# Weighing antibody replacements against glycine cleavage system H protein

The target is glycine cleavage system H protein: MNVPAALRYTKDHEWIQLLDDGATALVGITDFAQSELGDIVFVELKPAGTALKEHEIFGTVEAVKTVADLFAPVAGEILEVNAGLDSAETVNQDPYGSGWMVKMKLADPASVANLLDAAAYRELIGG

The starting antibody Fv, with its heavy chain (HC) and light chain (LC) each numbered sequentially, is: VH: EVQLVESGGGLVQPGRSLRLSCTASGFTFSSSFMSWVRQAPGKGLEWVAEILNKRYGYHTEYAESVKGRFTISRDDSKSIVYLQMNSLRTEDTALYYCTRLHRLSVDRDSGRVAVMDVWGKGTTVTVSS VL: DIQMTQSPSSVSASVGDRVTITCRASQSNILNFNWYQQKPGKAPKLLIYAASYLASGVPSRFSGSGSGTDFTLTISSLQPEDFASYFCQQLGNYGATFGGGTKVEME

In silico complex, binder last:
Amino acid sequence: MNVPAALRYTKDHEWIQLLDDGATALVGITDFAQSELGDIVFVELKPAGTALKEHEIFGTVEAVKTVADLFAPVAGEILEVNAGLDSAETVNQDPYGSGWMVKMKLADPASVANLLDAAAYRELIGG
Amino acid sequence: EVQLVESGGGLVQPGRSLRLSCTASGFTFSSSFMSWVRQAPGKGLEWVAEILNKRYGYHTEYAESVKGRFTISRDDSKSIVYLQMNSLRTEDTALYYCTRLHRLSVDRDSGRVAVMDVWGKGTTVTVSS
Amino acid sequence: DIQMTQSPSSVSASVGDRVTITCRASQSNILNFNWYQQKPGKAPKLLIYAASYLASGVPSRFSGSGSGTDFTLTISSLQPEDFASYFCQQLGNYGATFGGGTKVEME
Repeated sequence: MNVPAALRYTKDHEWIQLLDDGATALVGITDFAQSELGDIVFVELKPAGTALKEHEIFGTVEAVKTVADLFAPVAGEILEVNAGLDSAETVNQDPYGSGWMVKMKLADPASVANLLDAAAYRELIGG
Repeated sequence: EVQLVESGGGLVQPGRSLRLSCTASGFTFSSSFMSWVRQAPGKGLEWVAEILNKRYGYHTEYAESVKGRFTISRDDSKSIVYLQMNSLRTEDTALYYCTRLHRLSVDRDSGRVAVMDVWGKGTTVTVSS
Repeated sequence: DIQMTQSPSSVSASVGDRVTITCRASQSNILNFNWYQQKPGKAPKLLIYAASYLASGVPSRFSGSGSGTDFTLTISSLQPEDFASYFCQQLGNYGATFGGGTKVEME
């Protein structure tokens, strides 16, 4: 399982990447999560402008027989949704790159440091 | 209430064809996934076929044992799912159940997963010389 | 095709016994794993879904566990109404497979 060292992770298998401006971040699901779901058919995301609390649902991932909720890793506001996810298989193919889901303006960027680092996340998924 | 009623079973000779129907009521049929499951006398359950809804392009899947011989289809306006069974064999002898695939919530952290939550009483198909 | 190997094929037991039924899938990463109960002359009834969640109205003496390829159904203290056949099932994104079944009979 690929777990990039530079990202932070949740127990619900989301990743977050704080961007260079120190105030915005990209959010998606991990390689582990996409592999457990199998082929993803639909991704439905709340629109830009949506304010989110930590752990608030911001969308769903639908793998035919399974629908998984997506949880905000930290509080913030959605600035942009990835229009490329009309091709939902992108999440399977490149979960950390072109498979990003939302770009958020973070309420408190420092809160990202409280999330799991790559080593802790690897331990969570069994190795 | 929620109900599935199968019909069209009977006694047929090997090599012949039969069409089963399943009439649904009490739920939004057009949003549901539907499936057929059969059970030979004294034996276990065998999944036969499924058909998804319009959102999934009415995609179908078949058990290897029936692929190429059976066709599942649906008519959303009539709330009916069909199983066309061609080139019937003695091993197709079974009670045929119509089932609804429904996605149930698992705790708030897990989303929804599919189950076969509603079953009809079945219709018997006997393939014999 | 995913193969489901369910064991035992039958078990003779008495009221009050602990009964354990196992199911092994031929492939890892099974999305949905369910258990059904079937009484003679009746359609199957959903018992457990997502490996460990009890369906509505199912008594707490039933429990399910497992992940990956190995799954277990346990009846902690068998009751008269539990004499039935039990089937495991996987539901992938496309298609489904049942295990061969386990008949739980009165000793």

Every structure and outcome here is a model's prediction, not an experimental measurement.

## LC N32L

LC N32, in CDR-L1, hydrogen-bonds to target T66. Would you call leucine here a gain or a loss for binding?

It is a predicted gain, and LC N32L enters the baseline, the best design so far. Leucine gives up the hydrogen bond and rests against target K65, probably suiting the lysine's hydrocarbon stem. New contacts elsewhere may also help: HC L52 meets target V64, while HC Y56 and HC R103 hydrogen-bond to the backbone of target A63.

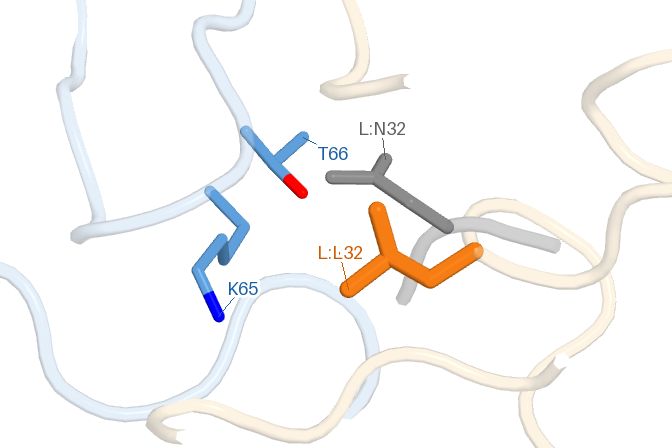
LC N32L is shown beside target K65 and T66, with the old side chain gray, the new one orange and target residues blue. Each close-up shows one of several predicted models, with close polar atoms joined by dashes; only those that persist from model to model count as bonds in the text.

## HC L101V

HC L101, in CDR-H3, only grazes target K65. Which direction does binding move with the smaller valine?

The prediction stays about flat, so the baseline keeps leucine. Valine packs against K65, but hydrogen bonds to target A63 and K65 disappear, and HC D109 comes near the like-charged target D12. These changes may cancel out.

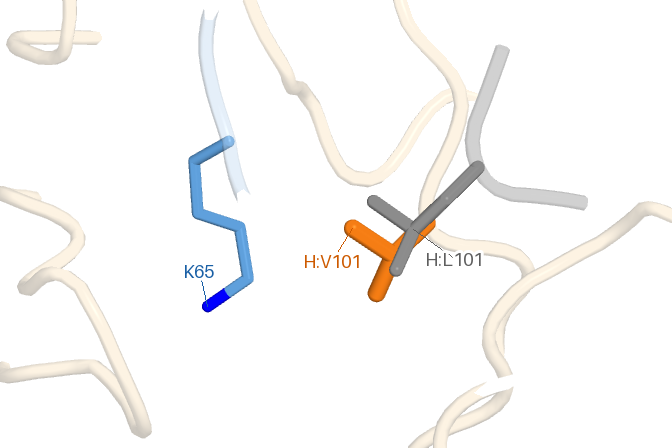
HC L101V is shown with target K65.

## HC F33W

HC F33, in CDR-H1, lies against target V64. Is tryptophan an upgrade over the baseline?

No, it is a large predicted downgrade and is dropped. Tryptophan reaches both V64 and K65 on the target, but HC L52 leaves V64 and HC Y56 loses its bond to target A63. The larger ring may crowd its neighbors.

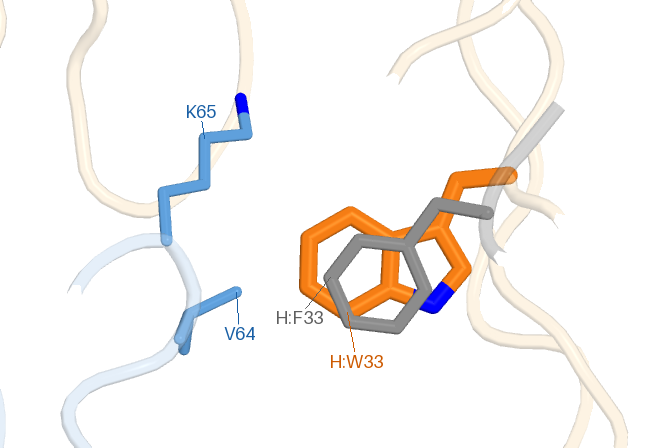
HC F33W is shown with target V64 and K65.

## HC E50Y

HC E50, in CDR-H2, forms a salt bridge with target K65. In your view, is tyrosine a gain or a loss?

The model predicts a heavy loss, so glutamate stays. This candidate cannot be placed reliably on the target, leaving its contacts unknown. A bulky, neutral ring presumably makes a poor substitute for the lysine's charge partner.

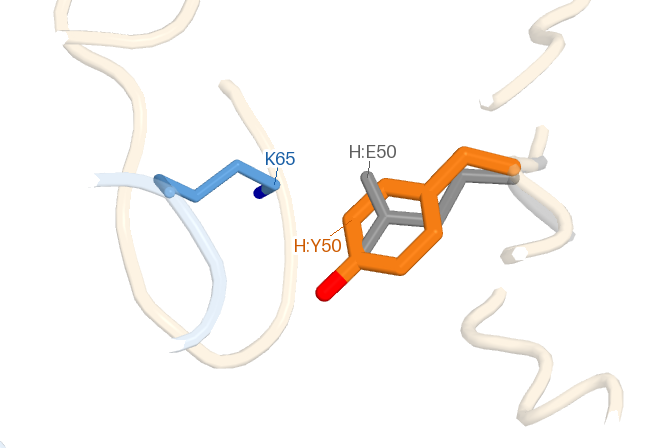
HC E50Y is laid onto the earlier design's pose beside target K65.

## LC Y94D

LC Y94, in CDR-L3, leans on target V64. Which way does binding move with aspartate?

Downward, by prediction, and the baseline stands. Aspartate finds no lasting target contact, and the backbone of LC G95 loses its hydrogen bond to target K65. A short, charged group probably cannot cover valine as the ring does.

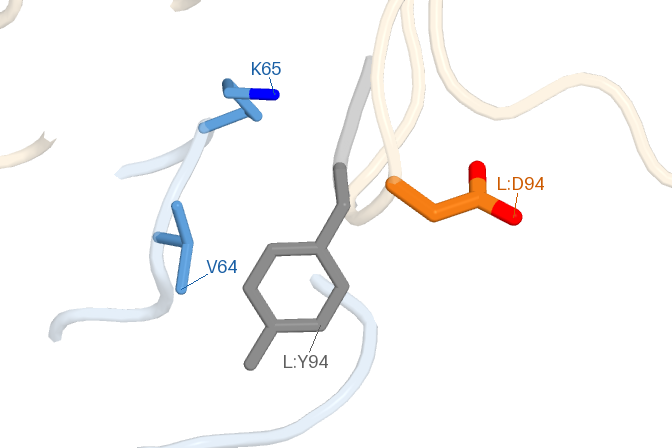
LC Y94D is shown with target V64 and K65.

## HC Y56N

HC Y56, in CDR-H2, packs against target V41, F42, E62 and V64, and hydrogen-bonds to E62 and the A63 backbone. Is asparagine an upgrade?

No, the model sees a sideways move, and tyrosine stays. Asparagine merely brushes V41, E62 and V64. However, HC F33 now meets target K65, and LC L31 meets target K65 and T66, which may compensate.

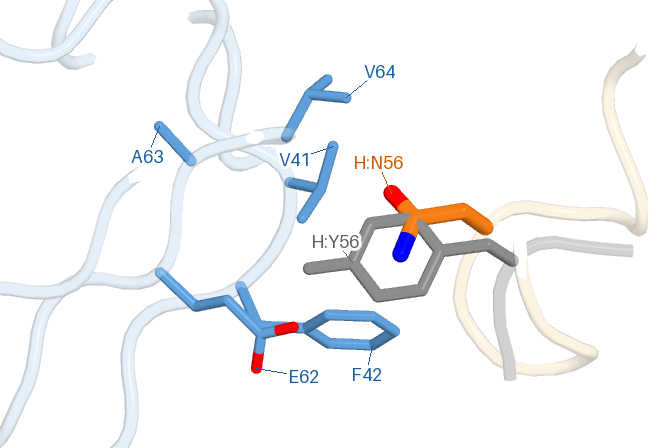
HC Y56N is shown with target V41, F42, E62, A63 and V64.

## LC N93G

LC N93, in CDR-L3, hydrogen-bonds to target D39. Would you expect a gain or a loss from glycine?

A loss is predicted, so asparagine remains. Glycine only skims target V64 and K65, and HC Y56 loses its bond to target A63. The likely cost is the missing hold on D39, perhaps with a floppier loop.

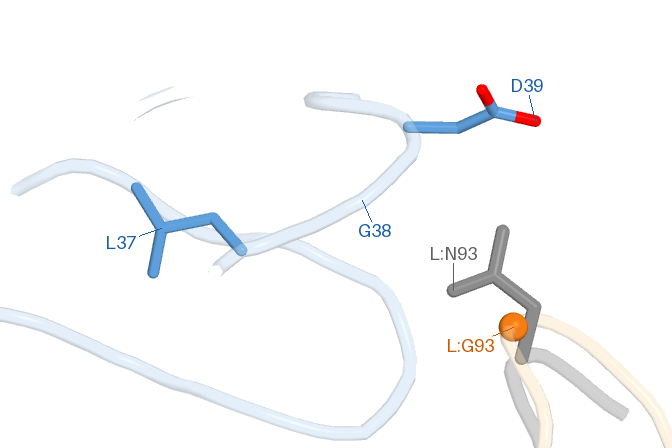
LC N93G is shown with target L37, G38 and D39.

## LC Y94N

This candidate returns to LC Y94, the ring against target V64. Where does binding go with neutral asparagine?

Sharply downward in the model, so tyrosine is kept. Like aspartate, asparagine makes no stable target contact, and the bond from LC G95 to target K65 goes. Since both replacements suffer, losing the ring is a likelier cause than charge.

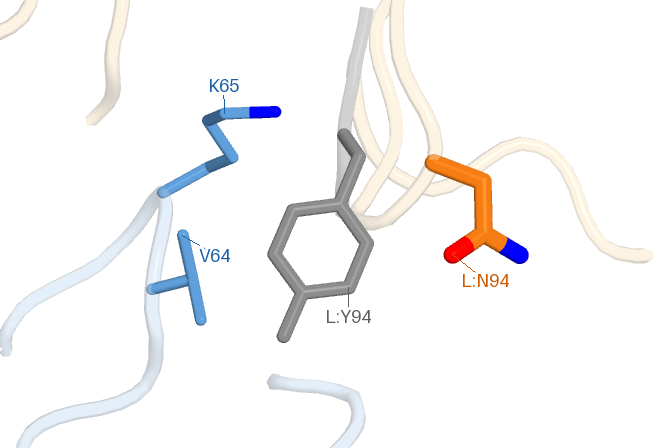
LC Y94N is shown with target V64 and K65.

## HC L101W

HC L101 still makes only glancing contact with target K65. Is tryptophan an upgrade over the baseline?

Yes, it is a predicted upgrade and is carried forward. Tryptophan packs against K65 and HC D109 meets target F71, although LC G95 loses its bond to K65. Valine also reaches the lysine without benefit, so the broad aromatic face may be what matters.

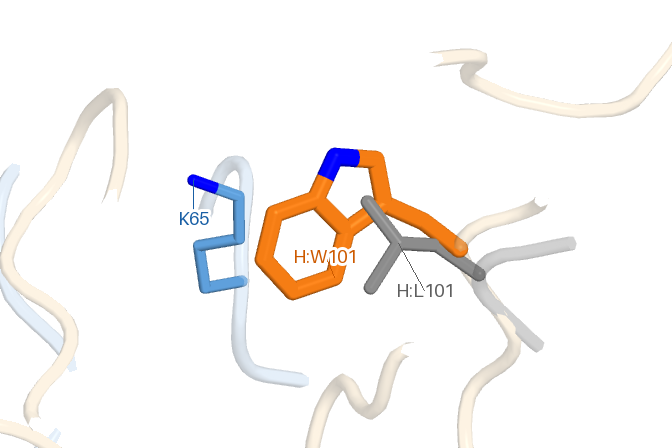
HC L101W is shown with target K65.

## LC L91Y

LC L91, in CDR-L3, also just grazes target K65. Is tyrosine a gain or a loss, would you say?

Seemingly neither: the prediction is a wash, and leucine stays. Tyrosine settles against K65 and LC N93 meets target V64, but LC L32 loses its packing on K65. One contact with the lysine appears to be traded for another.

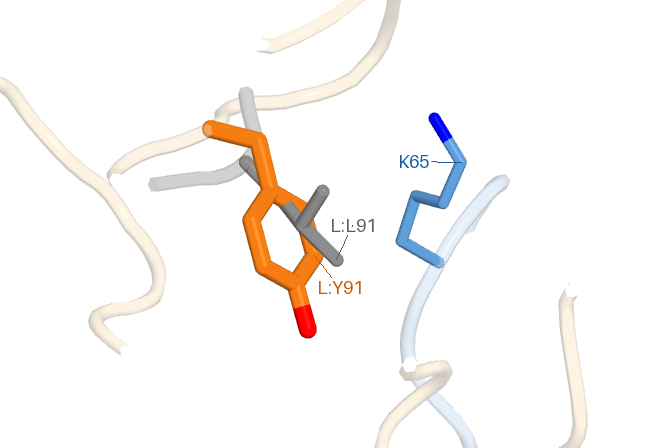
LC L91Y is shown with target K65.

## HC Y56R

HC Y56 still spans target V41, F42, E62 and V64, with hydrogen bonds to E62 and A63. Which direction does binding move with arginine?

Predicted binding falls steeply, and the baseline holds. Arginine keeps only the V41 contact, and neighboring HC R55 loses its salt bridge to target E44. Because asparagine is tolerated in an earlier baseline, the trouble is probably a long, positive side chain beside another arginine, more than the missing ring.

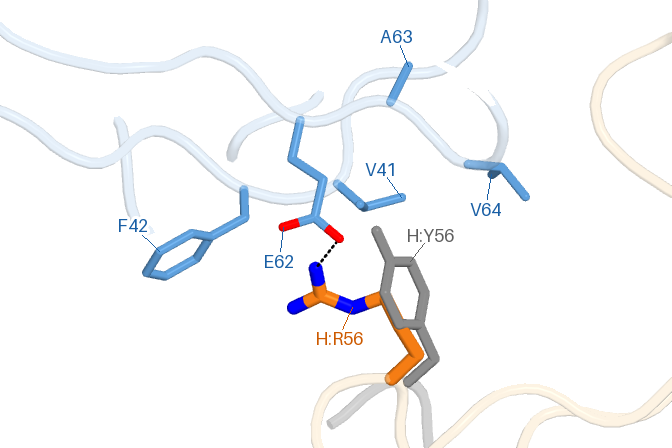
HC Y56R is shown with target V41, F42, E62, A63 and V64.

## LC N93D

LC N93 now packs against target D39 and hydrogen-bonds to its side chain and backbone, while its own backbone bonds to target K65. Is aspartate an upgrade?

No, it is computed to be about level and is not kept. Aspartate preserves both backbone bonds and packs against target G38 and D39, but brings like charges together. Those retained contacts may explain why it is tolerated where glycine is not.

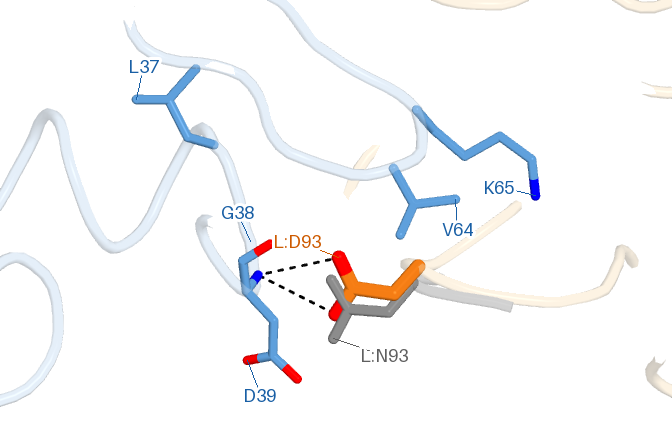
LC N93D is shown with target L37, G38, D39, V64 and K65.

## HC D109G

HC D109, in CDR-H3, rests on target F71. Do you expect glycine to bring a gain or a loss?

The model indicates a gain, and HC D109G joins the baseline. Glycine itself hardly reaches target D69, but adjacent HC S110 gains a backbone-to-backbone hydrogen bond with that residue. Extra flexibility may let the loop settle, and removing a negative charge near an acidic surface may help.

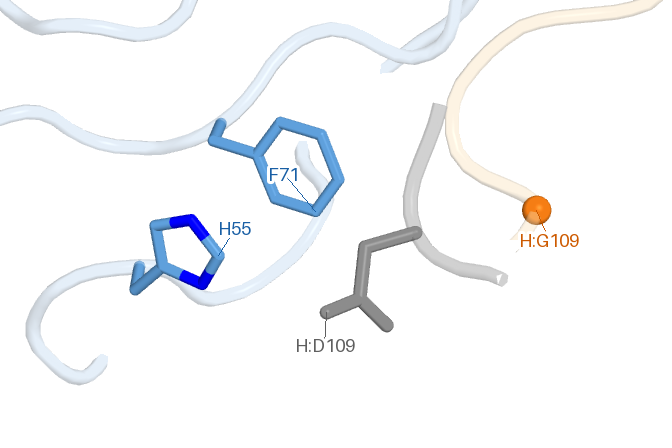
HC D109G is shown with target H55 and F71.

## HC R103L

HC R103, in CDR-H3, forms a salt bridge with target E62, hydrogen-bonds to the target backbone at A63 and V64, and touches V67. Which way does leucine move binding?

Hardly anywhere, by prediction, so arginine stays. Leucine retains only the V67 packing, while LC L91 gains contact with target K65. The contacts do not explain why losing these polar bonds costs so little.

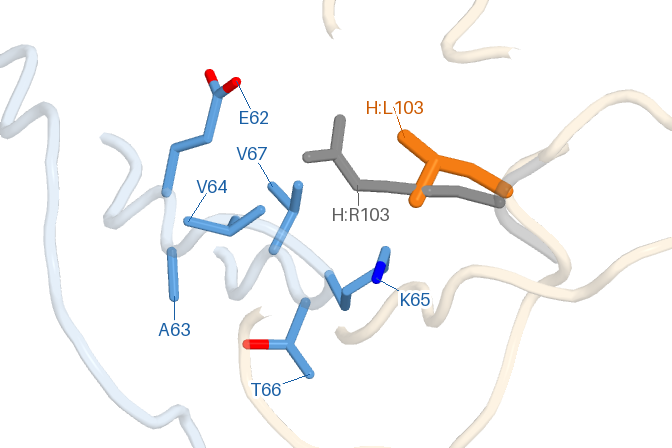
HC R103L is shown with target E62, A63, V64, K65, T66 and V67.

## HC S110R

HC S110, in CDR-H3, pairs its backbone with that of target D69 and lies against target F71. Is arginine an upgrade?

No, it is a predicted sideways move, and serine remains. Arginine keeps the F71 contact but loses the backbone bond. A positive charge near acidic target residues might offset that loss, though no salt bridge appears.

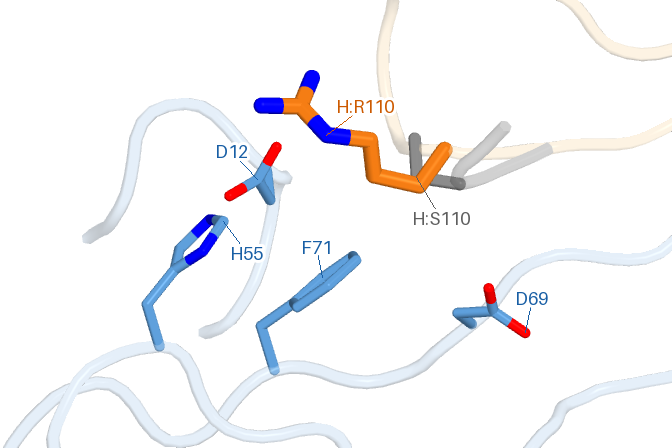
HC S110R is shown with target D12, H55, D69 and F71.

## HC G111I

HC G111, in CDR-H3, lightly brushes target V67 and A68. Would you judge isoleucine a gain or a loss?

It is a computed gain and enters the baseline. Isoleucine only skims target T66, V67 and A68, while HC Y56 loses its bond to target A63 and LC L32 its packing on T66. The contacts leave this gain unexplained; a stiffer loop is one possibility.

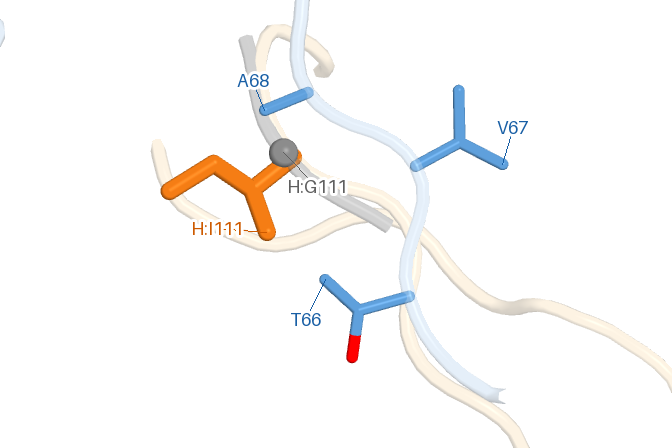
HC G111I is shown with target T66, V67 and A68.

## HC S110I

HC S110 still has its backbone bond to target D69 and its contact with target F71. Which direction does binding take with isoleucine?

Downward, the model predicts, so serine is kept. Both contacts survive and HC Y56 regains its bond to target A63, so the contacts offer no explanation. Since the larger arginine is tolerated, branching close to the backbone may be the problem.

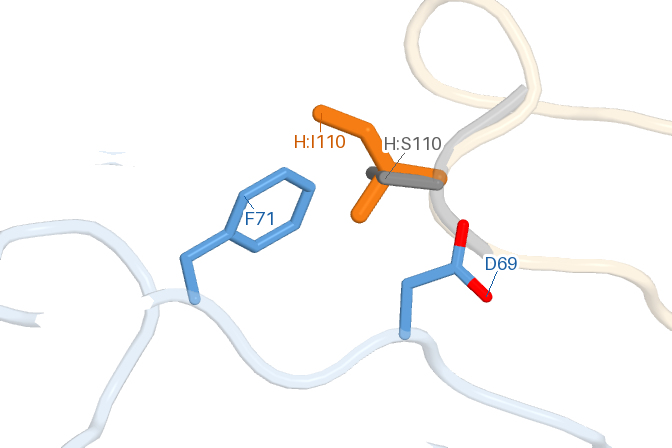
HC S110I is shown with target D69 and F71.

## LC N32L + HC L101W + HC D109G + HC G111I

The best design overall combines these replacements. It is predicted to bind far better than the start, with a confidently modelled interface.

Its sequence is: VH: EVQLVESGGGLVQPGRSLRLSCTASGFTFSSSFMSWVRQAPGKGLEWVAEILNKRYGYHTEYAESVKGRFTISRDDSKSIVYLQMNSLRTEDTALYYCTRWHRLSVDRGSIRVAVMDVWGKGTTVTVSS VL: DIQMTQSPSSVSASVGDRVTITCRASQSNILLFNWYQQKPGKAPKLLIYAASYLASGVPSRFSGSGSGTDFTLTISSLQPEDFASYFCQQLGNYGATFGGGTKVEME

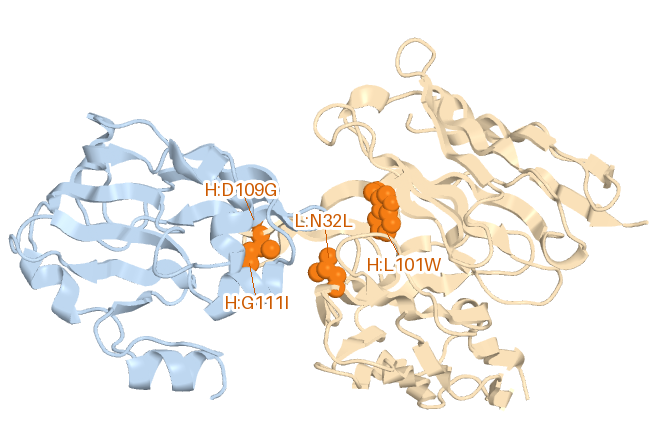
The whole final complex shows the target in pale blue and the binder in pale orange, with side chains that differ from the start as orange spheres.

## What this target wants from a binder

The predictions favor an interface built around target V64 and K65. The lysine wants an acidic partner at HC 50, with nonpolar cover from leucine at LC 32 and tryptophan at HC 101. The valine is best served by tyrosine at LC 94 and phenylalanine at HC 33. Nearby, LC 93 should carry a small polar side chain that reaches target D39.

Along the target strand from V67 to D69, the predictions favor backbone pairing with CDR-H3, with glycine at HC 109, serine or arginine at HC 110, and isoleucine at HC 111. HC Y56 and HC R103 make extensive contacts, yet tolerate asparagine and leucine respectively, so a well-connected residue is not always essential.

The predictions argue against tyrosine at HC 50, tryptophan at HC 33, arginine at HC 56, isoleucine at HC 110, glycine at LC 93 and short polar side chains at LC 94.